Nanobody design against the addiction module toxin RelE

Target, RelE from Alphaproteobacteria (possibly a single domain of the protein): MKAQWTIVLTESSIKEINKMGKSENERIQRFLYEKLLGSDDPRIFGKKLTGPLHQFWSYRVGDYRIISKIKDDVLTIIVVRVGHRKDVYEQEITH

Starting nanobody: EVQLQASGGGLVQPGGSLRLSCAASGIGIRFLVMSWYRQAPGKQREVVATIRQSGSTSYQDSVEGRFTISRDMAKNTVYLQMNSLKPEDTAVYFCNARLAEYSENQYWGQGTQVTVSS

Folding the sequences together gives this model.
Amino acid sequence: MKAQWTIVLTESSIKEINKMGKSENERIQRFLYEKLLGSDDPRIFGKKLTGPLHQFWSYRVGDYRIISKIKDDVLTIIVVRVGHRKDVYEQEITH
Amino acid sequence: EVQLQASGGGLVQPGGSLRLSCAASGIGIRFLVMSWYRQAPGKQREVVATIRQSGSTSYQDSVEGRFTISRDMAKNTVYLQMNSLKPEDTAVYFCNARLAEYSENQYWGQGTQVTVSS
């Protein structure tokens, strides 16, 4: 049976997405619903982070990164940050 | 910024039907928990129907079987189909969006009036 995943965005991640230009905003959202929601395992498109961020996964969309926490017990992907690759790993993640 | 615009209200006789629409912008509705609320004069605002990111729905007991919440991803719009309307359904109806259990912020649309009277 195919797993049915849900994506939840944080208020900060929505703010970050809406600060982008229109085309980048659309690319980020399309990645979320076409790749992550369309897959049986959201991990195959991402990279598990190490160190202090070890409980998070990173996804690449152009120069942007989507930082997420994956909760298998409720089949939920929580998008906690979206940002440019230069900035996204240096800011504190609060959720 | 997430913005919601509700429409489709009106005057209808008992037993009639209306379909409310809530157009969202700023983010796709597949990422939101969407609800319809209503507020009658002198009463507190109450939730009527909810559709979650998974597509699962829930309804207030008094409207279950008569109202149906649905969504159109392509139009980024949530609907409330209201059938078998009764005078007690008279209220201002509001659409609402939430991010999930760990978001305390909600987004509200302006209300649309529904009046059920003979």

Residues are numbered sequentially along each chain, not by an antibody scheme. None of these nanobodies was made or assayed, and every structure and effect on binding described here is a prediction.

The site comprised a target strand around Thr6 to Leu9 and helical surface including Glu11, Ile14, Asn18, Gln29, Leu32 and Tyr33. In the starting model, the binder's CDR1 lay across it. Phe31 sat among the target's Ile7, Leu9, Gln29, Leu32 and Tyr33, Ile27 rested on Leu9 and Gln29, and Arg30 leaned on Tyr33. The backbones of Gly26 and Gly28 hydrogen-bonded to the target's Asn18 and Gln29, respectively. CDR2 reached the target's Gln4 and Thr6, while CDR3 met Val8, Thr10, Glu11 and Ile14. Each mutant was built on the best design so far and compared with it.

1. G26K with F31E, both in CDR1, was predicted to be deleterious. The mutant could not be placed reliably on the target. Binder Phe31 had occupied a largely hydrophobic patch, where a glutamate would probably pay a price for shedding water. Lys26 also added bulk and charge where the glycine backbone had bonded to target Asn18. Either swap could have been responsible, and neither was kept.

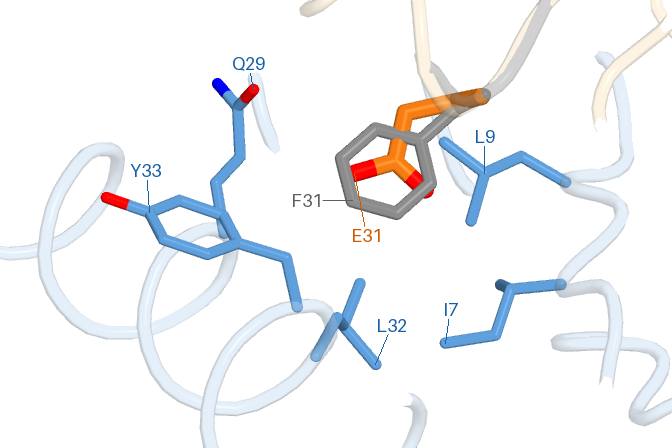
F31E laid onto the earlier pose near target Ile7, Leu9, Gln29, Leu32 and Tyr33, with the old side chain gray, the new one orange and target residues blue. In every panel, a dashed line is a polar contact in that particular model; only those that persist from model to model count as bonds in the text.

2. Y102F, in CDR3, was predicted to be neutral. Neither ring made a lasting contact with the target, so the lost hydroxyl apparently had no interface role. Elsewhere, the backbone bond from binder Ser54 to target Gln4 disappeared at no evident cost. The starting sequence remained the best design so far.

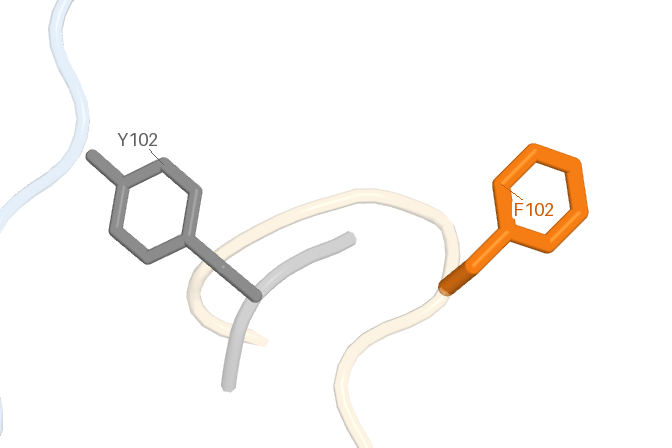
Y102F with the old binder laid onto the new pose and no target residue near enough to draw.

3. The CDR1 pair R30N and F31Y was predicted to be deleterious. No convincing binding mode emerged. Asparagine is shorter than the arginine that had lain against target Tyr33, and tyrosine would bring a hydroxyl toward the nonpolar side chains of Ile7, Leu9 and Leu32. Both are plausible costs that this mutant could not separate, and the pair was dropped.

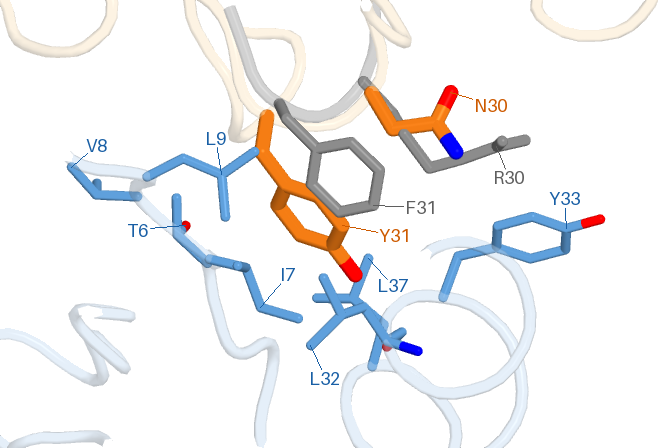
F31Y and R30N laid onto the earlier pose, near target Ile7, Leu9, Leu32, Tyr33 and Leu37.

4. On its own, G28E was predicted to be deleterious. Binder Gly28 had offered its backbone to target Gln29, and with glutamate there the position of the nanobody became uncertain. A flexible, charged side chain may have been a poor partner for this part of the helix, although no contacts were available to confirm that. Glycine stayed.

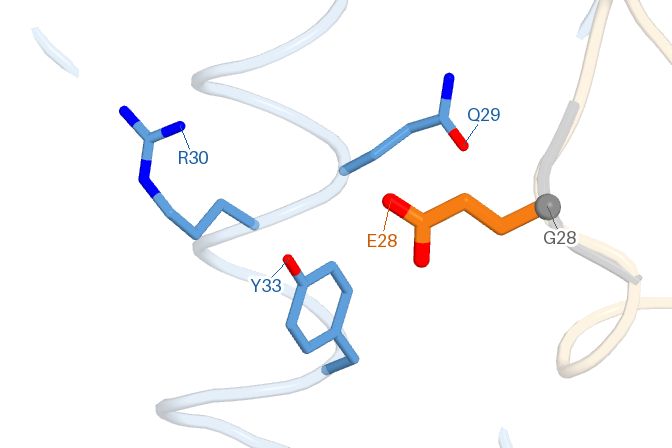
G28E laid onto the earlier pose beside target Gln29, Arg30 and Tyr33.

5. Combining G26H and F31M was also predicted to be deleterious, and gave no dependable model of the complex. Methionine is hydrophobic, but it lacks the flat, rigid face that binder Phe31 had presented to target Leu9, Leu32 and Tyr33. His26 meanwhile put a ring where the backbone had approached target Asn18. The loss could not be assigned to either swap, and both were discarded.

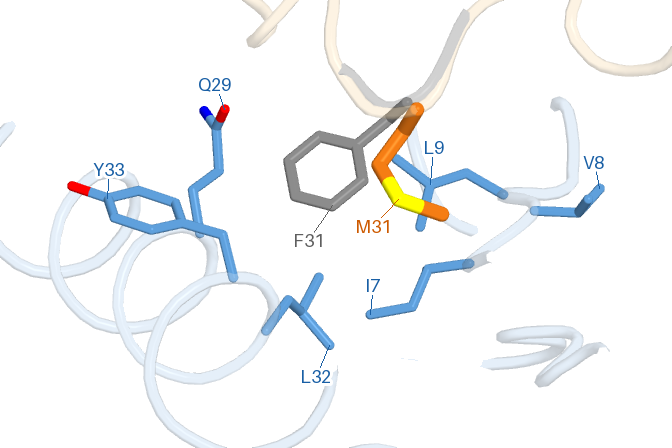
F31M laid onto the earlier pose among target Ile7, Leu9, Gln29, Leu32 and Tyr33.

6. The charge reversal R30E was predicted to be deleterious. Binder Arg30 had lain against target Tyr33, whereas the mutant found no well-defined pose. An aromatic face can accommodate the long aliphatic stem and positive tip of arginine, and a shorter, negative side chain probably suited it less. The starting design was retained.

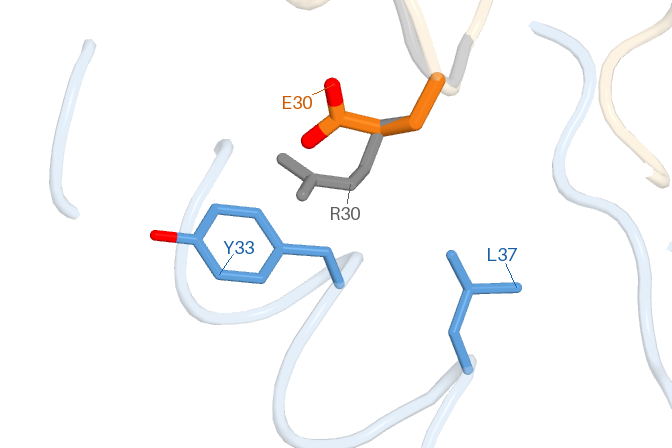
R30E laid onto the earlier pose next to target Tyr33 and Leu37.

7. G28Y was predicted to be strongly beneficial. Binder Tyr28 preserved the backbone bond to target Gln29, packed against Glu26, Gln29 and Tyr33, and hydrogen-bonded to Glu26. The ring seems to have covered helical surface that glycine left empty, while also supplying a donor for the carboxylate. Nearby, the backbone of binder Gly26 switched from target Asn18 to Gln29, and Ile27 lost touch with Gln29. The bond from binder Ser54 to target Gln4 also went. This mutant became the best design so far.

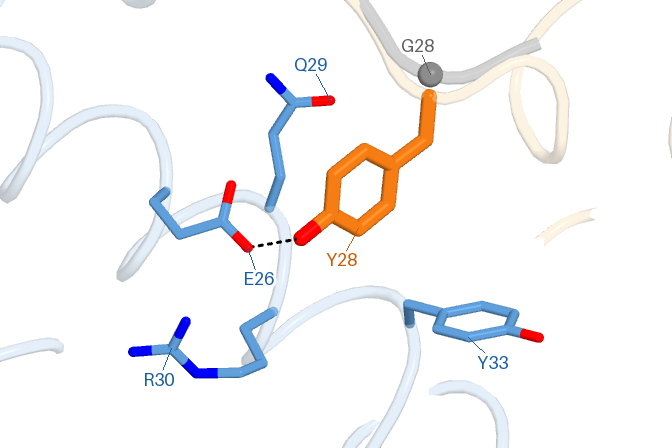
G28Y with target Glu26, Gln29, Arg30 and Tyr33.

8. Y28R, at the same position, was predicted to be strongly deleterious. The packing and hydrogen bonds of binder Tyr28 gave way to an unreliable pose. Arginine might in principle have paired with target Glu26, but target Arg30 was also close. Since glutamate had fared poorly here too, the surface appeared to favor an uncharged ring over a flexible side chain of either charge. Tyrosine was kept.

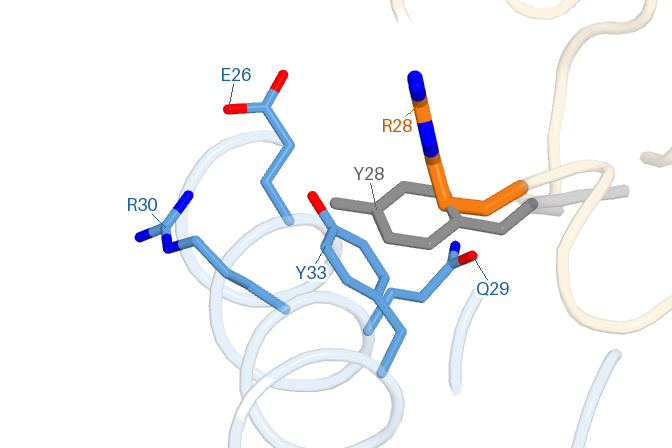
Y28R with target Glu26, Gln29, Arg30 and Tyr33.

9. Together, I27F in CDR1 and Q53N in CDR2 were predicted to be strongly deleterious. The complex could no longer be modelled with confidence. Binder Ile27 had fitted against target Leu9 and Ile14, where a phenyl ring may have been too large, and Asn53 may have fallen short of the target Thr6 that glutamine had reached. Their separate effects remained unknown, and neither was adopted.

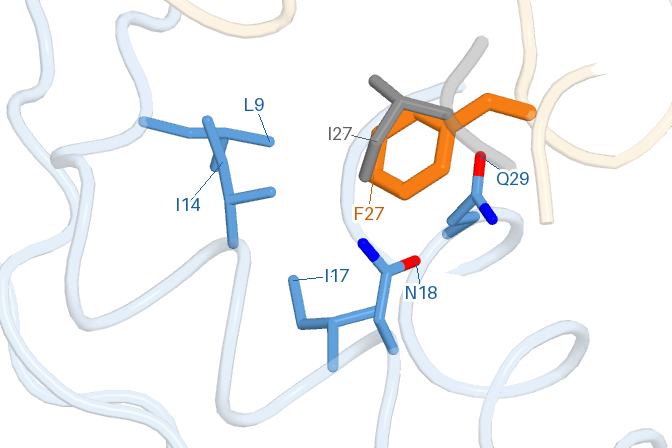
I27F near target Leu9, Ile14, Ile17, Asn18 and Gln29.

10. Y28H was predicted to be deleterious. Binder His28 still packed on target Tyr33 and kept the backbone bond to Gln29, but it lost the hydrogen bond to Glu26 and the packing on Glu26 and Gln29. Binder Leu99 also slipped off target Thr10. The smaller ring apparently did only part of the job, suggesting that the reach of tyrosine mattered as well as its aromatic character. Tyr28 stayed.

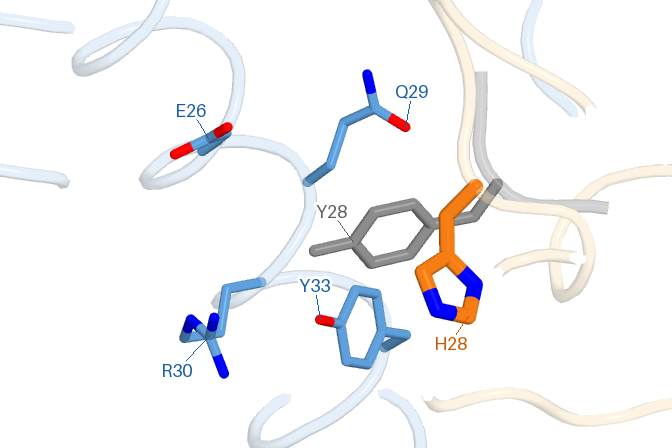
Y28H with target Glu26, Gln29, Arg30 and Tyr33.

11. The single CDR2 swap Q53Y was predicted to be strongly deleterious. Binder Gln53 had rested on Thr6 in the target strand, and the mutant had no trustworthy placement. A bulky, rigid ring may have been hard to fit beside that strand, though no modelled contact established this. The G28Y mutant remained the best design so far.

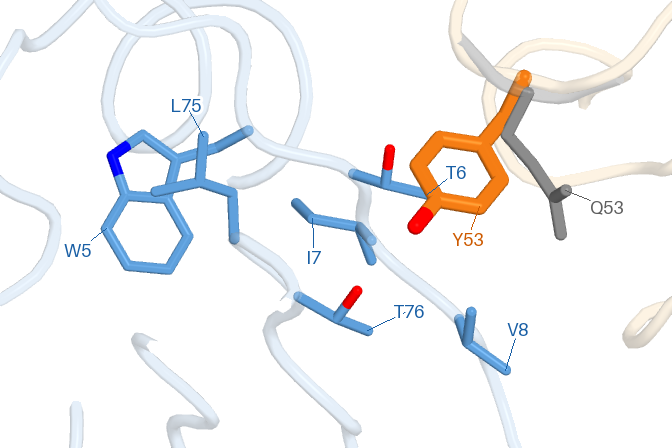
Q53Y laid onto the earlier pose near target Trp5, Thr6, Ile7 and Val8.

12. G26S with R30M was predicted to be beneficial. Binder Ser26 retained the backbone bond to target Gln29 and added a hydrogen bond to Asn18, an amide well suited to a small hydroxyl. The backbone of binder Glu1 also bonded to Asn18. Met30 stayed on target Tyr33 but gave up the contact that arginine had made with Leu37, suggesting that a long neutral side chain could serve here. Credit belonged to the pair, and both swaps entered the best design so far.

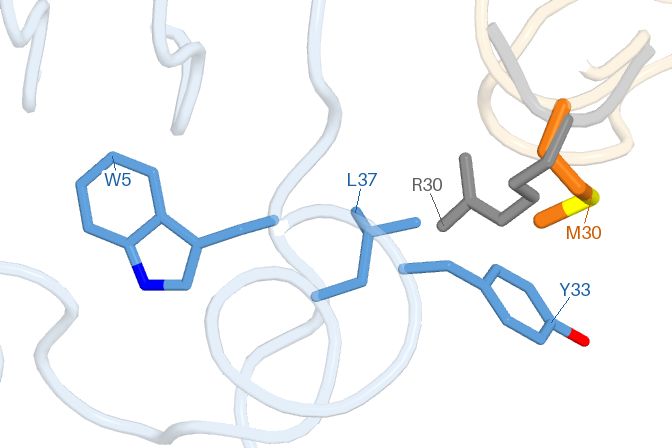
R30M with target Trp5, Tyr33 and Leu37.

13. The reversion S26G, with Met30 left in place, was predicted to be deleterious. The backbone of binder residue 26 still bonded to target Gln29, but Asn18 lost its bonds to both the serine and binder Glu1. This isolated a contribution from Ser26, probably through its hydroxyl, without establishing whether Met30 helped as well. Serine was retained.

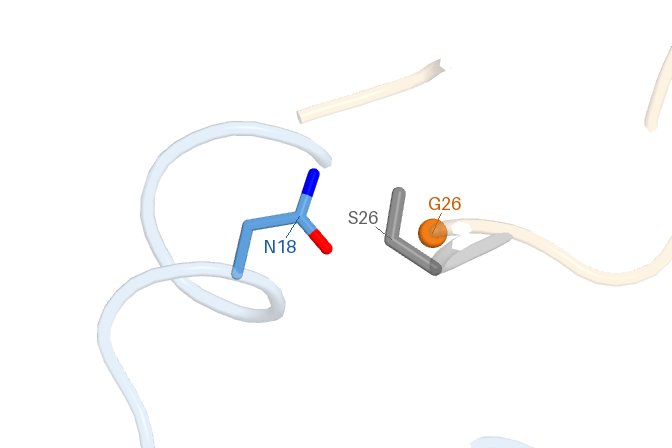
S26G beside target Asn18.

14. L99A, in CDR3, was predicted to be beneficial. Binder Leu99 had touched target Thr10, Glu11 and Ile14, whereas alanine touched only Glu11. Elsewhere, the backbone of binder Ser26 gained a bond to target Asn25 and binder Gln53 packed on Val8, while the bond from binder Glu1 to Asn18 was lost. Reduced local packing does not itself explain a gain, but the smaller side chain may have let the other loops settle more comfortably. This became the best design so far.

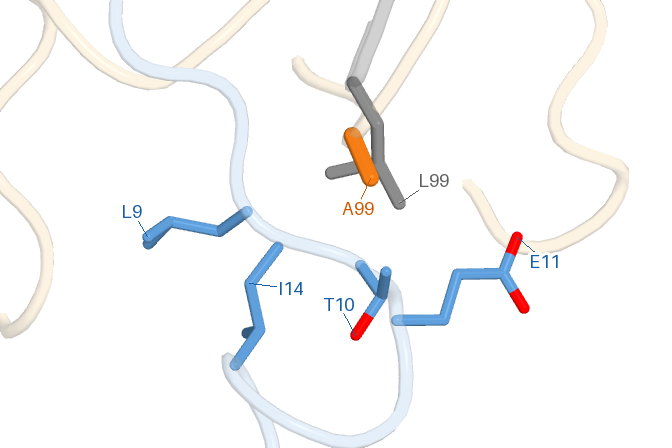
L99A with target Leu9, Thr10, Glu11 and Ile14.

15. L32I in CDR1 plus A99H in CDR3 was predicted to be strongly deleterious, leaving the binding mode unresolved. Binder Leu32 had only grazed target Ile14, but a beta-branched replacement could have disturbed the loop next to Phe31. His99 returned bulk to the spot beside target Glu11 where trimming had helped. Crowding there would fit the earlier result, but the paired swaps left the cause open. Both were rejected.

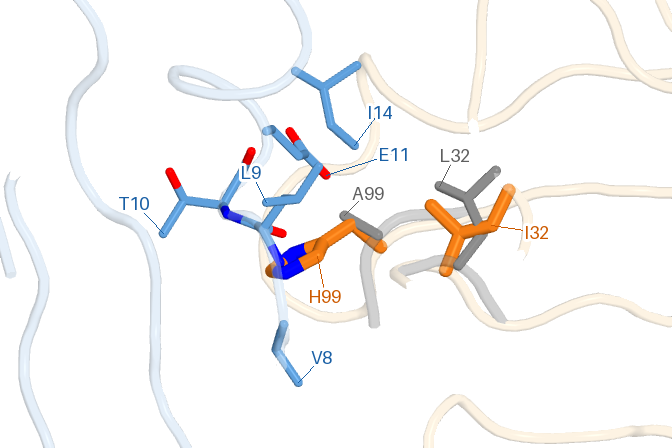
A99H and L32I laid onto the earlier pose near target Val8, Leu9, Thr10, Glu11 and Ile14.

16. F31L was predicted to be deleterious. Binder Leu31 still met target Gln29, Leu32 and Tyr33, but no longer reached Ile7 or Leu9. Binder Tyr28 also lost Tyr33, Ser26 lost Asn25, and Gln53 came off Val8. New contacts from binder Glu1 to Asn18, Gln53 to the Ile7 backbone, and Ala100 to Val8 did not compensate. Hydrophobicity alone seemed insufficient, with the larger ring needed to span helix and strand. Phenylalanine stayed.

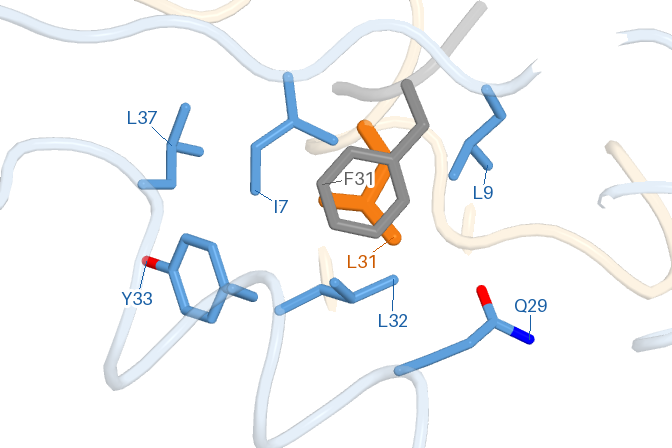
F31L with target Ile7, Leu9, Gln29, Leu32, Tyr33 and Leu37.

The best design overall was mutant 14, carrying G26S, G28Y, R30M and L99A. It had a confidently modelled interface and was predicted to bind far better than the starting nanobody.

Final nanobody: EVQLQASGGGLVQPGGSLRLSCAASSIYIMFLVMSWYRQAPGKQREVVATIRQSGSTSYQDSVEGRFTISRDMAKNTVYLQMNSLKPEDTAVYFCNARAAEYSENQYWGQGTQVTVSS

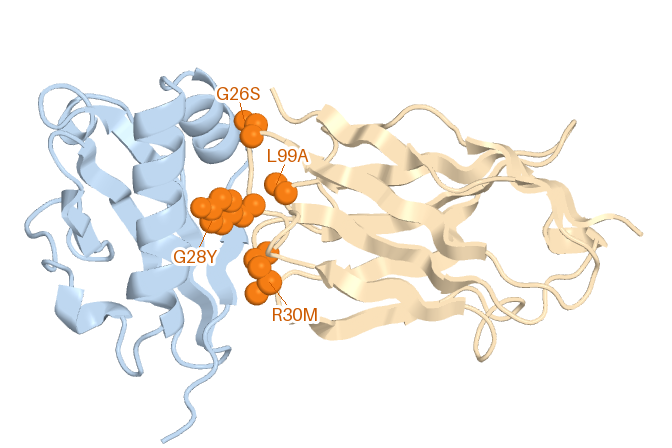
The whole final complex, with the target pale blue, the binder pale orange and side chains that differ from the start as orange spheres.

Against this target, the predictions favored an interface carried by CDR1. They favored tyrosine at binder position 28, lying along target Gln29, Arg30 and Tyr33 and bonding to Glu26, and phenylalanine at 31, bridging Ile7 and Leu9 to Leu32 and Tyr33. Serine at 26 supplied a small polar partner for Asn18. Ile27 covered target Leu9, Ile14 and Ile17, although it was never varied alone. At 30, the long side chains of methionine and arginine both fitted against Tyr33, which framework Met73 also touched in the final model. Outside CDR1, the predictions favored alanine at 99 beside target Glu11 and retaining Gln53 by the strand. They argued against glutamate, arginine or the shorter histidine at 28, glutamate at 30, leucine at 31 and tyrosine at 53. Swaps that lost only in pairs, including the large side chains at 26 and 27 and histidine at 99, warrant caution but were not individually ruled out.